Student: Here is the target, a bacterial peroxiredoxin: MSGLLIVAATGPADATRASIPFHIAANGAGPANVEVAIAFAGDSIDLLKTEVSAGVRGVGIPPLTDLLSKCAAQQIRFYV

And here is the starting minibinder, 70 residues long: SLEALKAFLRDEAKRFGGDIGRIYEDTLEAVKRGLKPVEPPDPDTVEVPGNMTPEEIERFLKEKKPELFQ

Folding the sequences together gives this model.
């Protein structure tokens, strides 16, 4: 079935850009009932380390830990 | 619905503006061109099931791809 594959390429050094893939997936595609998954490239893998994710909050976007929890609740797949 | 996703992307593009808004605009344009089957980007990727907490994901990845934690 067709869906959206979002590539996360930005690491924790830029919290706003790092958070955007998770914001789109959890607050956009998921609630719209559009299939979505996130693929990780480059520094973005650091966002999956718990000591890193705890400190990431973009401007105008919920904290990354909230976004990750919503991704899990919606069973959004990650390709690492 | 696809229209709901497009509305979200359009609203976020307007809310942020600038370079951040452009990210949402680019995503909106990709959605308009049509969605494709969701597939792993390459055969070496590991799929993390969607029902895992961040702590569970980290533990899973340390087992499946320990090289990422070196």
């Amino acid at each position: 079935m067709s869906g959206l594959l979002i590539v996360a390429a930005t690491g924790p050094a830029d919290a706003t850009r790092a958070s955007i893939p998770f914001h789109i997936a959890a607050n956009g595609a998921g609630p719209a009932n559009v299939e979505v998954a996130i693929a990780f490239a480059g520094d973005s893998i650091d966002l999956l380390k718990t000591e890193v994710s705890a400190g990431v909050r973009g401007v105008g976007i919920p904290p990354l830990t909230d976004l990750l929890s919503k991704c899990a609740a919606q069973q959004i797949r990650f390709y690492v | 619905s696809l229209e709901a996703l497009k509305a979200f992307l359009r609203d976020e593009a307007k809310r942020f503006g600038g370079d951040i808004g452009r990210i949402y605009e680019d995503t909106l344009e990709a959605v308009k061109r049509g969605l494709k089957p969701v597939e792993p980007p390459d055969p070496d990727t590991v799929e993390v099931p969607g029902n895992m907490t961040p702590e569970e994901i980290e533990r899973f990845l340390k087992e499946k791809k320990p090289e990422l934690f070196q």

What does the site look like?

Tutor: The binder's first two helices cover a helical patch that includes target Ile20, His23 and Ile24. A long binder loop passes the target's N-terminus, a short strand pairs with target Phe78 and Val80, and the third helix lies by target Leu48 and Thr50. All structures and outcomes here are computed, not measured in experiments. Each design is made from the running best and compared with it.

Student: What would you expect p.Phe8Leu with p.Leu35Ile to do to binding strength, if anything?

Tutor: Weaken it greatly, according to the prediction. Binder Phe8, in the first helix, lies across target His23, Ile24, Asn27 and Gly28, whereas leucine reaches only Gly28. In the loop, Ile35 keeps target Ser2 and Gly3 and adds Leu4. Losing the broad ring is the likelier cause, though the edits aren't separated.

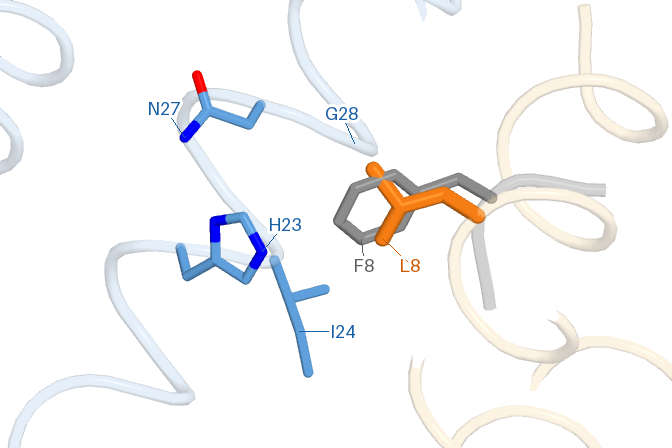
The p.Phe8Leu edit, with the old side chain gray, the new one orange, and target His23, Ile24, Asn27 and Gly28 blue. Each close-up shows one of several predicted models, with close polar atoms joined by dashes; a bond that most other predictions lack is treated as absent in the text.

Student: Rate p.Asp19Asn with p.Pro37Leu as positive, negative or null for affinity.

Tutor: Strongly negative, as modelled. In the second helix, neutral Asn19 gives up aspartate's salt bridge to target Arg17. Leu37 reaches target Gly3 and Glu35, but its loop neighbours let go: Leu35 leaves target Ser2 and Gly3, and Lys36 loses its backbone hydrogen bond to Gly3. Proline hardly touches the target, so its value may lie in shaping the loop.

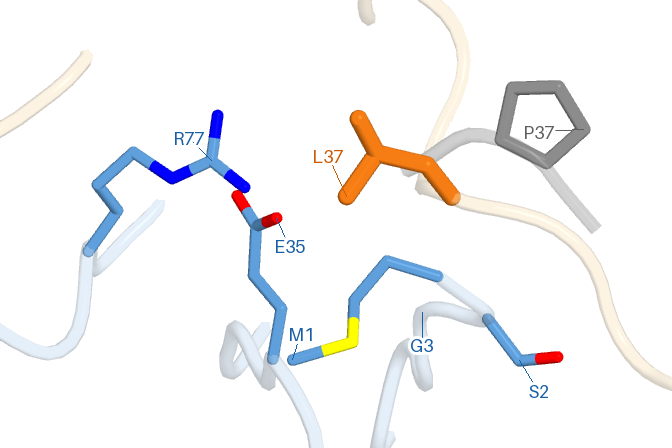
The p.Pro37Leu edit beside target Met1, Ser2, Gly3 and Glu35.

Student: How's binding affected by p.Glu47Phe?

Tutor: Very negatively, in the prediction. Either side chain at this strand position rests against target Arg77 and Tyr79, but phenylalanine cannot complement arginine's positive charge, which may matter. Contacts also shift farther off, with the binder's loop gaining target Leu4 and Leu5 and its Pro54 losing target Leu68. The starting design remains the running best.

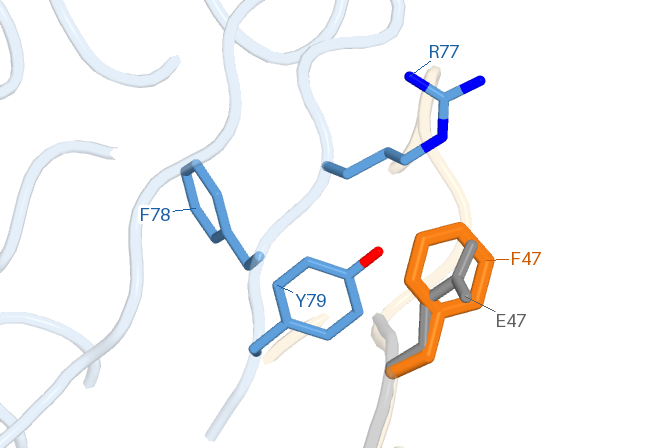
The p.Glu47Phe edit with target Arg77, Phe78 and Tyr79.

Student: Does p.Ile20Tyr with p.Val38Ile weaken or strengthen binding?

Tutor: It strengthens predicted binding, and both edits carry forward. In the second helix, Tyr20 keeps target Thr16, Arg17 and Ile20 and adds a hydrogen bond to Asp14. In the loop, Val38 meets only target Gly3, while the larger Ile38 also reaches Leu4, Leu5, Glu35, Val36 and Ala37. Either edit could explain the gain, which comes despite binder Asp19 losing its salt bridge.

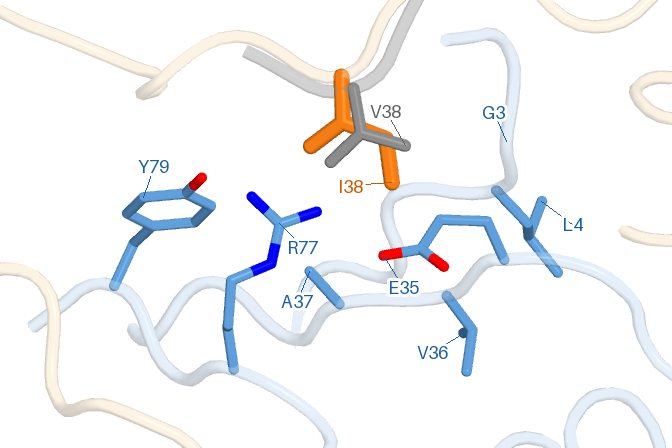
The p.Val38Ile edit among target Gly3, Leu4, Glu35, Val36 and Ala37.

Student: Assess whether p.Arg15Lys with p.Ile23Met is likely to gain or lose affinity.

Tutor: It is expected to lose affinity. Binder Arg15, in the first helix, hydrogen-bonds to the backbone of target Gly60, while the shorter lysine finds no lasting partner. In the second helix, Met23 covers target Arg17 and Ile20 just as isoleucine does. That points tentatively to the lost hydrogen bond, and the return of binder Asp19's salt bridge doesn't rescue the design.

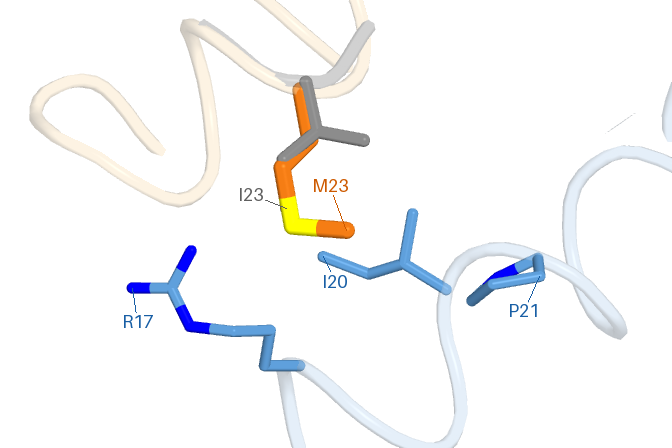
The p.Ile23Met edit near target Arg17, Ile20 and Pro21.

Student: What would you expect from p.Tyr24Phe, p.Ala30Arg and p.Thr45Ala together?

Tutor: Stronger predicted binding, so all three join the running best. In the second helix, Phe24 keeps target Ile20, His23 and Ile24 without the hydroxyl, and Arg30 hydrogen-bonds to the backbone of target Leu5, which alanine doesn't reach. In the loop, Ala45 only grazes target Val80, where threonine makes proper contact. The new hydrogen bond is a plausible contributor, but no edit is isolated.

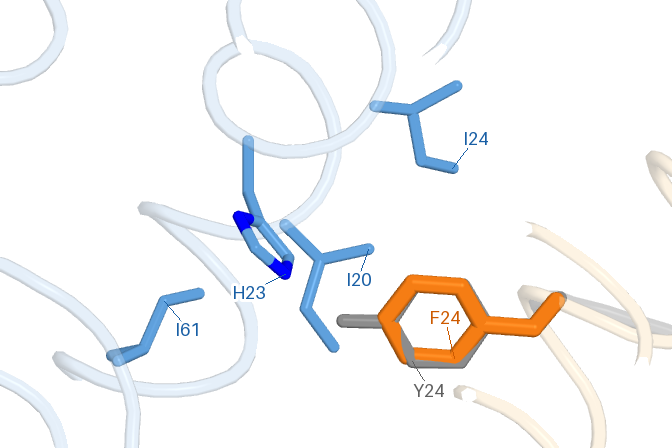
The p.Tyr24Phe edit with target Ile20, His23, Ile24 and Ile61.

Student: Is p.Ile57Val positive, negative or null for affinity?

Tutor: Positive, as computed, and it carries forward. In the third helix, Ile57 rests on target Phe78, while the smaller valine just brushes Phe78 and Leu48. Elsewhere, binder Glu47 gains a hydrogen bond to target Tyr79. Trimming the side chain might let the strand settle, but the local contacts don't explain the gain.

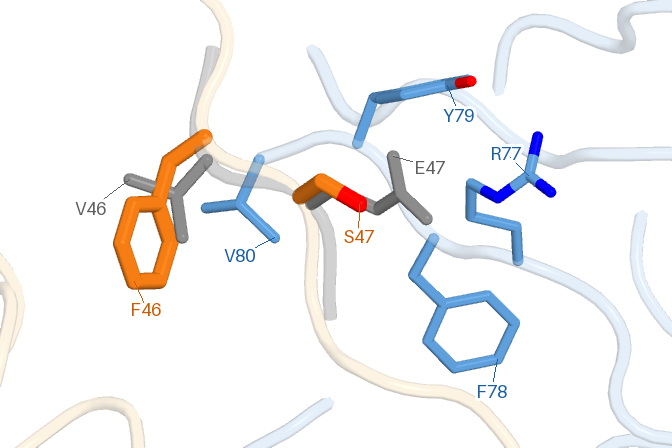
The p.Ile57Val edit beside target Leu48 and Phe78.

Student: How's binding affected by p.Leu35Glu, p.Ile38Glu and p.Glu47Ile?

Tutor: Before that design comes a comparison that belongs just ahead of p.Ile57Val, made while the running best still has Ile57.

Student: Then how's binding affected there by p.Val46Phe with p.Glu47Ser?

Tutor: Negatively, in the model, so neither strand edit is kept. Phe46 preserves valine's backbone hydrogen bond with target Val80, but its ring adds no contact, and binder Lys65 loses its own bond to Val80. The short Ser47 keeps target Tyr79 and loses Arg77. Either edit could be responsible.

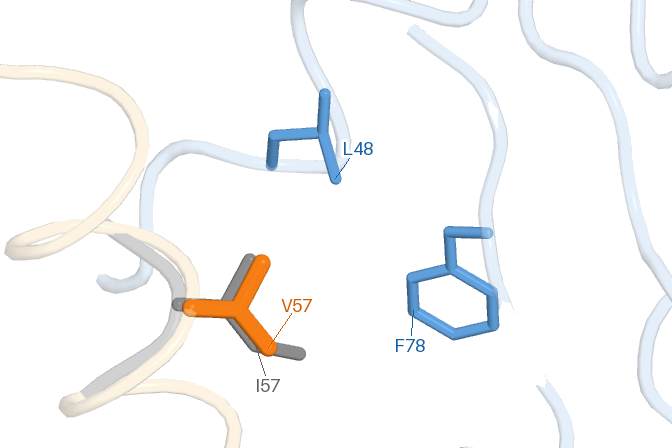
The p.Val46Phe and p.Glu47Ser edits with target Arg77, Phe78, Tyr79 and Val80.

Student: Returning to the running best with Val57, do p.Leu35Glu, p.Ile38Glu and p.Glu47Ile weaken or strengthen binding?

Tutor: They weaken predicted binding greatly. Binder Leu35 and Ile38 nestle against the target's N-terminal segment and strands, whereas the glutamates scarcely reach target Gly3 and Leu5. Charged groups probably prefer water to this largely nonpolar surface. Binder Lys36 also loses its backbone bond, and Ile47 touches target Tyr79 without glutamate's hydrogen bond, so the blame may be shared.

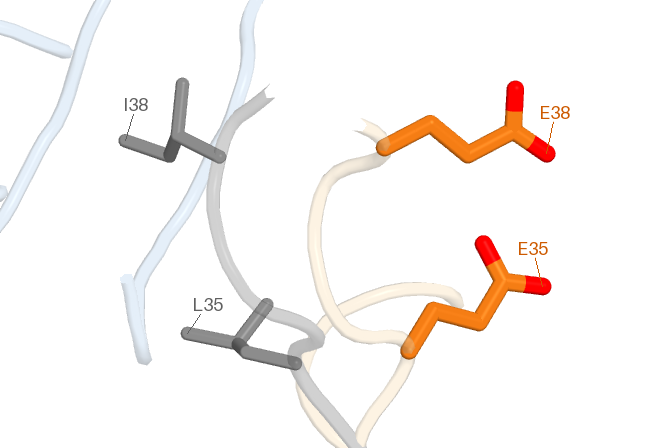
The p.Leu35Glu and p.Ile38Glu edits, with the old binder laid onto the new pose and no target residue close enough to draw.

Student: Is a design with p.Pro41Leu, p.Val46Leu and p.Glu58Val likely to gain or lose affinity?

Tutor: A large loss is predicted. In the third helix, Glu58 hydrogen-bonds to both the side chain and backbone of target Thr50. Valine's side chain can do neither, which may outweigh removing a like charge near target Glu51. In the loop, Leu41 trades proline's contacts with target Ala39 and Tyr79 for Leu5, another possible cost. Binder Leu46 preserves the strand's backbone pairing.

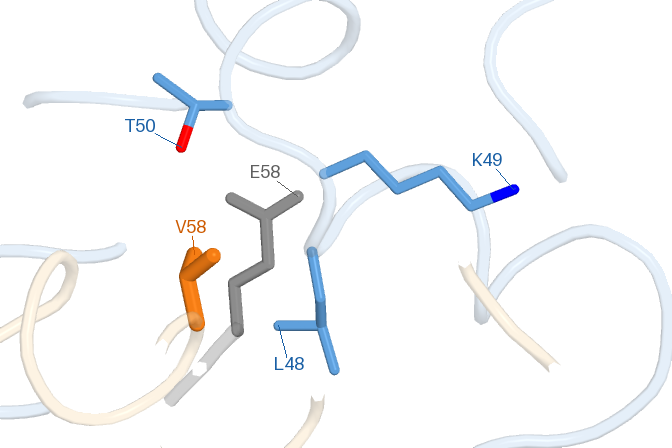
The p.Glu58Val edit next to target Leu48, Lys49 and Thr50.

Student: What should p.Arg33Lys with p.Glu39Lys do to binding strength?

Tutor: Probably nothing, as the prediction is about level, and neither edit is kept. Binder position 33, in the second helix, has no lasting target contact with either residue. Loop position 39 only skims target Leu5 with either charge, so there seems to be little to disturb.

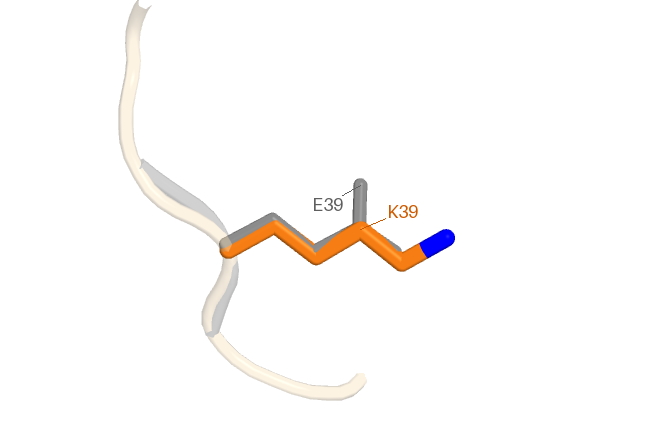
The p.Glu39Lys edit, with no target residue near enough to show.

Student: Rate p.Ser1Tyr, p.Phe8Gln and p.Ala45Ile together for affinity.

Tutor: Strongly negative, by the prediction. Binder Gln8 hydrogen-bonds to the backbone of target Asn27 but gives up the ring's broad packing. At the N-terminus, Tyr1 touches target Ala32 without serine's backbone bond. Binder Ile45 sits closer against target Tyr79 and Val80 than alanine does, without saving the design. I suspect a polar contact is poor compensation for Phe8, though the other edits may contribute.

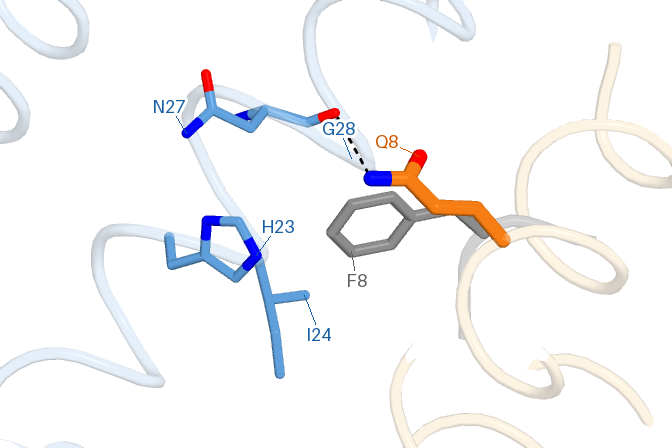
The p.Phe8Gln edit facing target His23, Ile24, Asn27 and Gly28.

Student: How's binding affected by p.Leu5Met, p.Pro54Tyr and p.Glu55Ser?

Tutor: Very negatively, as modelled. In the first helix, Met5 keeps target Gly28, Ala29 and Val34 and adds Ala32, but binder Leu2 loses Val34. In the third helix, Tyr54 still meets target Leu68, while Ser55 loses glutamate's contact with target Thr50. Binder Glu47's hydrogen bond also goes. These modest changes don't clearly account for so large a drop.

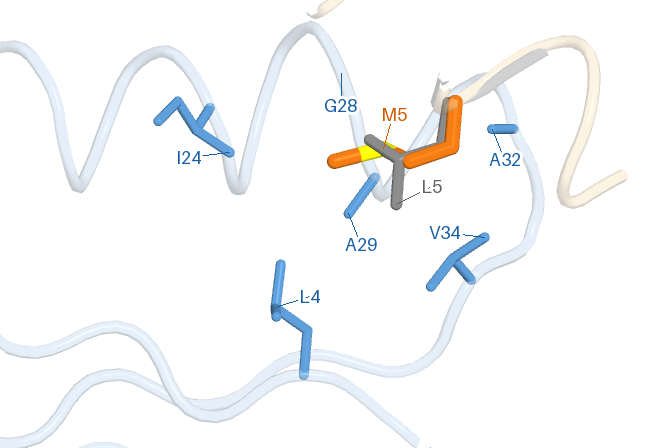
The p.Leu5Met edit among target Gly28, Ala29, Ala32 and Val34.

Student: Do p.Phe8Arg, p.Phe16Gln and p.Asp44Val weaken or strengthen binding?

Tutor: They weaken it, in the prediction. Binder Arg8 engages only target Asn27, including a hydrogen bond to its backbone. Also in the first helix, Gln16 bonds to the backbone of target Val59 but abandons phenylalanine's contacts with Thr16, Gly60 and Ile61. Loop position 44 hardly meets target Val80 either way. Again, hydrogen bonds seem not to replace aromatic packing.

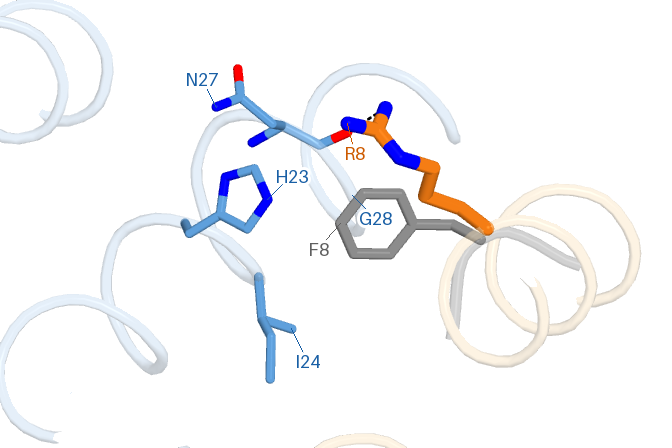
The p.Phe8Arg edit with target His23, Ile24, Asn27 and Gly28.

Student: Assess whether p.Ile38Glu with p.Pro41Val is likely to gain or lose affinity.

Tutor: It is expected to lose a great deal. Binder Glu38 forfeits isoleucine's spread over the target's strands and merely grazes Leu5. Binder Val41 keeps target Tyr79 but loses Ala39, and binder Lys36 and Pro40 lose their holds too. Both designs containing Glu38 loosen this loop, suggesting that it needs a nonpolar anchor, although that edit never appears alone.

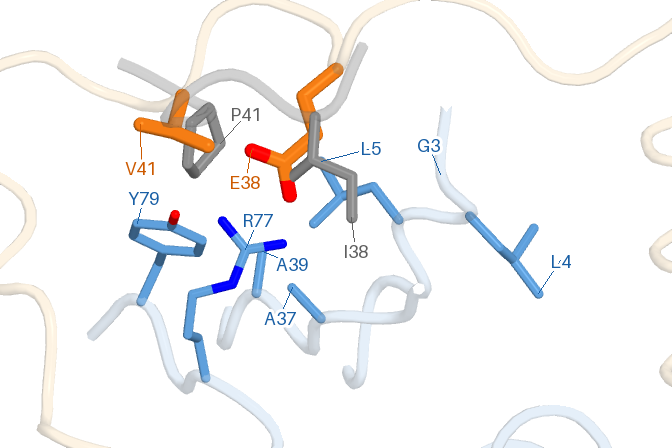
The p.Ile38Glu and p.Pro41Val edits near target Gly3, Leu5, Ala37, Ala39 and Tyr79.

Student: What would you expect p.Asp11Arg to do to binding, if anything?

Tutor: Essentially nothing is predicted, and the running best stays. Neither residue at this first-helix position holds a target contact, which probably explains why reversing the charge is tolerated.

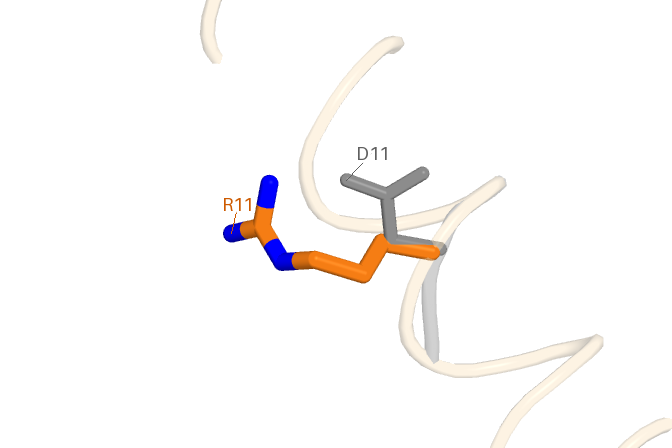
The p.Asp11Arg edit, with no target residue within drawing range.

Student: Rate p.Asp19Glu as positive, negative or null for affinity.

Tutor: Null, as computed, so it isn't kept. Binder Asp19 only brushes target Arg17 in the running best, and the longer glutamate restores the salt bridge. The cost of shedding water and ordering a flexible side chain may cancel the attraction.

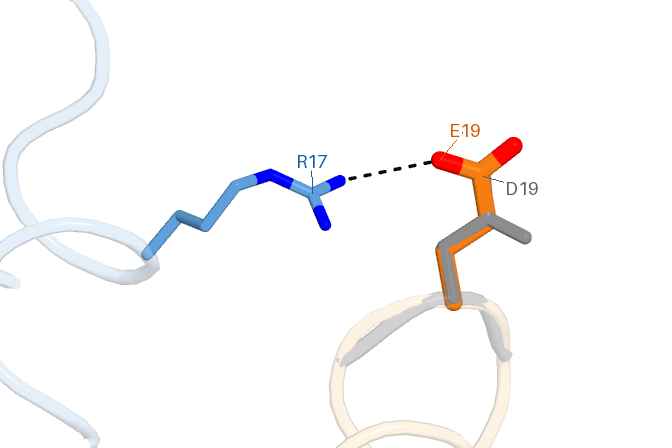
The p.Asp19Glu edit beside target Arg17.

Student: Which design is best overall?

Tutor: The one carrying p.Ile20Tyr, p.Tyr24Phe, p.Ala30Arg, p.Val38Ile, p.Thr45Ala and p.Ile57Val. It is predicted to bind far better than the start, with a confidently modelled interface. Its sequence is: SLEALKAFLRDEAKRFGGDYGRIFEDTLERVKRGLKPIEPPDPDAVEVPGNMTPEEVERFLKEKKPELFQ

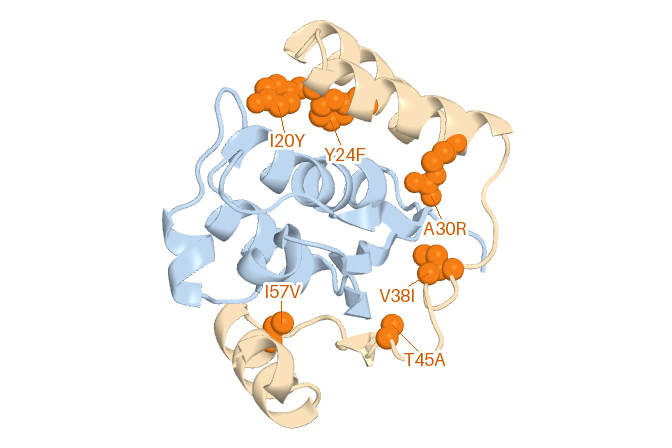
The whole final complex, with the target pale blue, the binder pale orange and side chains that differ from the start as orange spheres.

Student: So what does this target want from a binder?

Tutor: The predictions favor aromatic side chains over its helical patch, at binder Phe8, Phe16, Tyr20 and Phe24, with Tyr20 also bonding to target Asp14. Along its N-terminus and strands, they favor nonpolar binder Leu35 and Ile38 in a loop that retains Pro37 and Pro41. Around these sit the polar links: binder Arg15 and Arg30 reach the target backbone, Glu47 meets target Tyr79, Glu58 meets target Thr50, and the short strand pairs with target Phe78 and Val80. At binder position 57, valine is preferred to isoleucine.

Most of this is inferred from grouped edits, but the predictions argue against smaller or polar replacements for binder Phe8, charge at position 38, and replacing Glu47 or Glu58. They show little to gain from reversing charges away from the interface or restoring the salt bridge to target Arg17.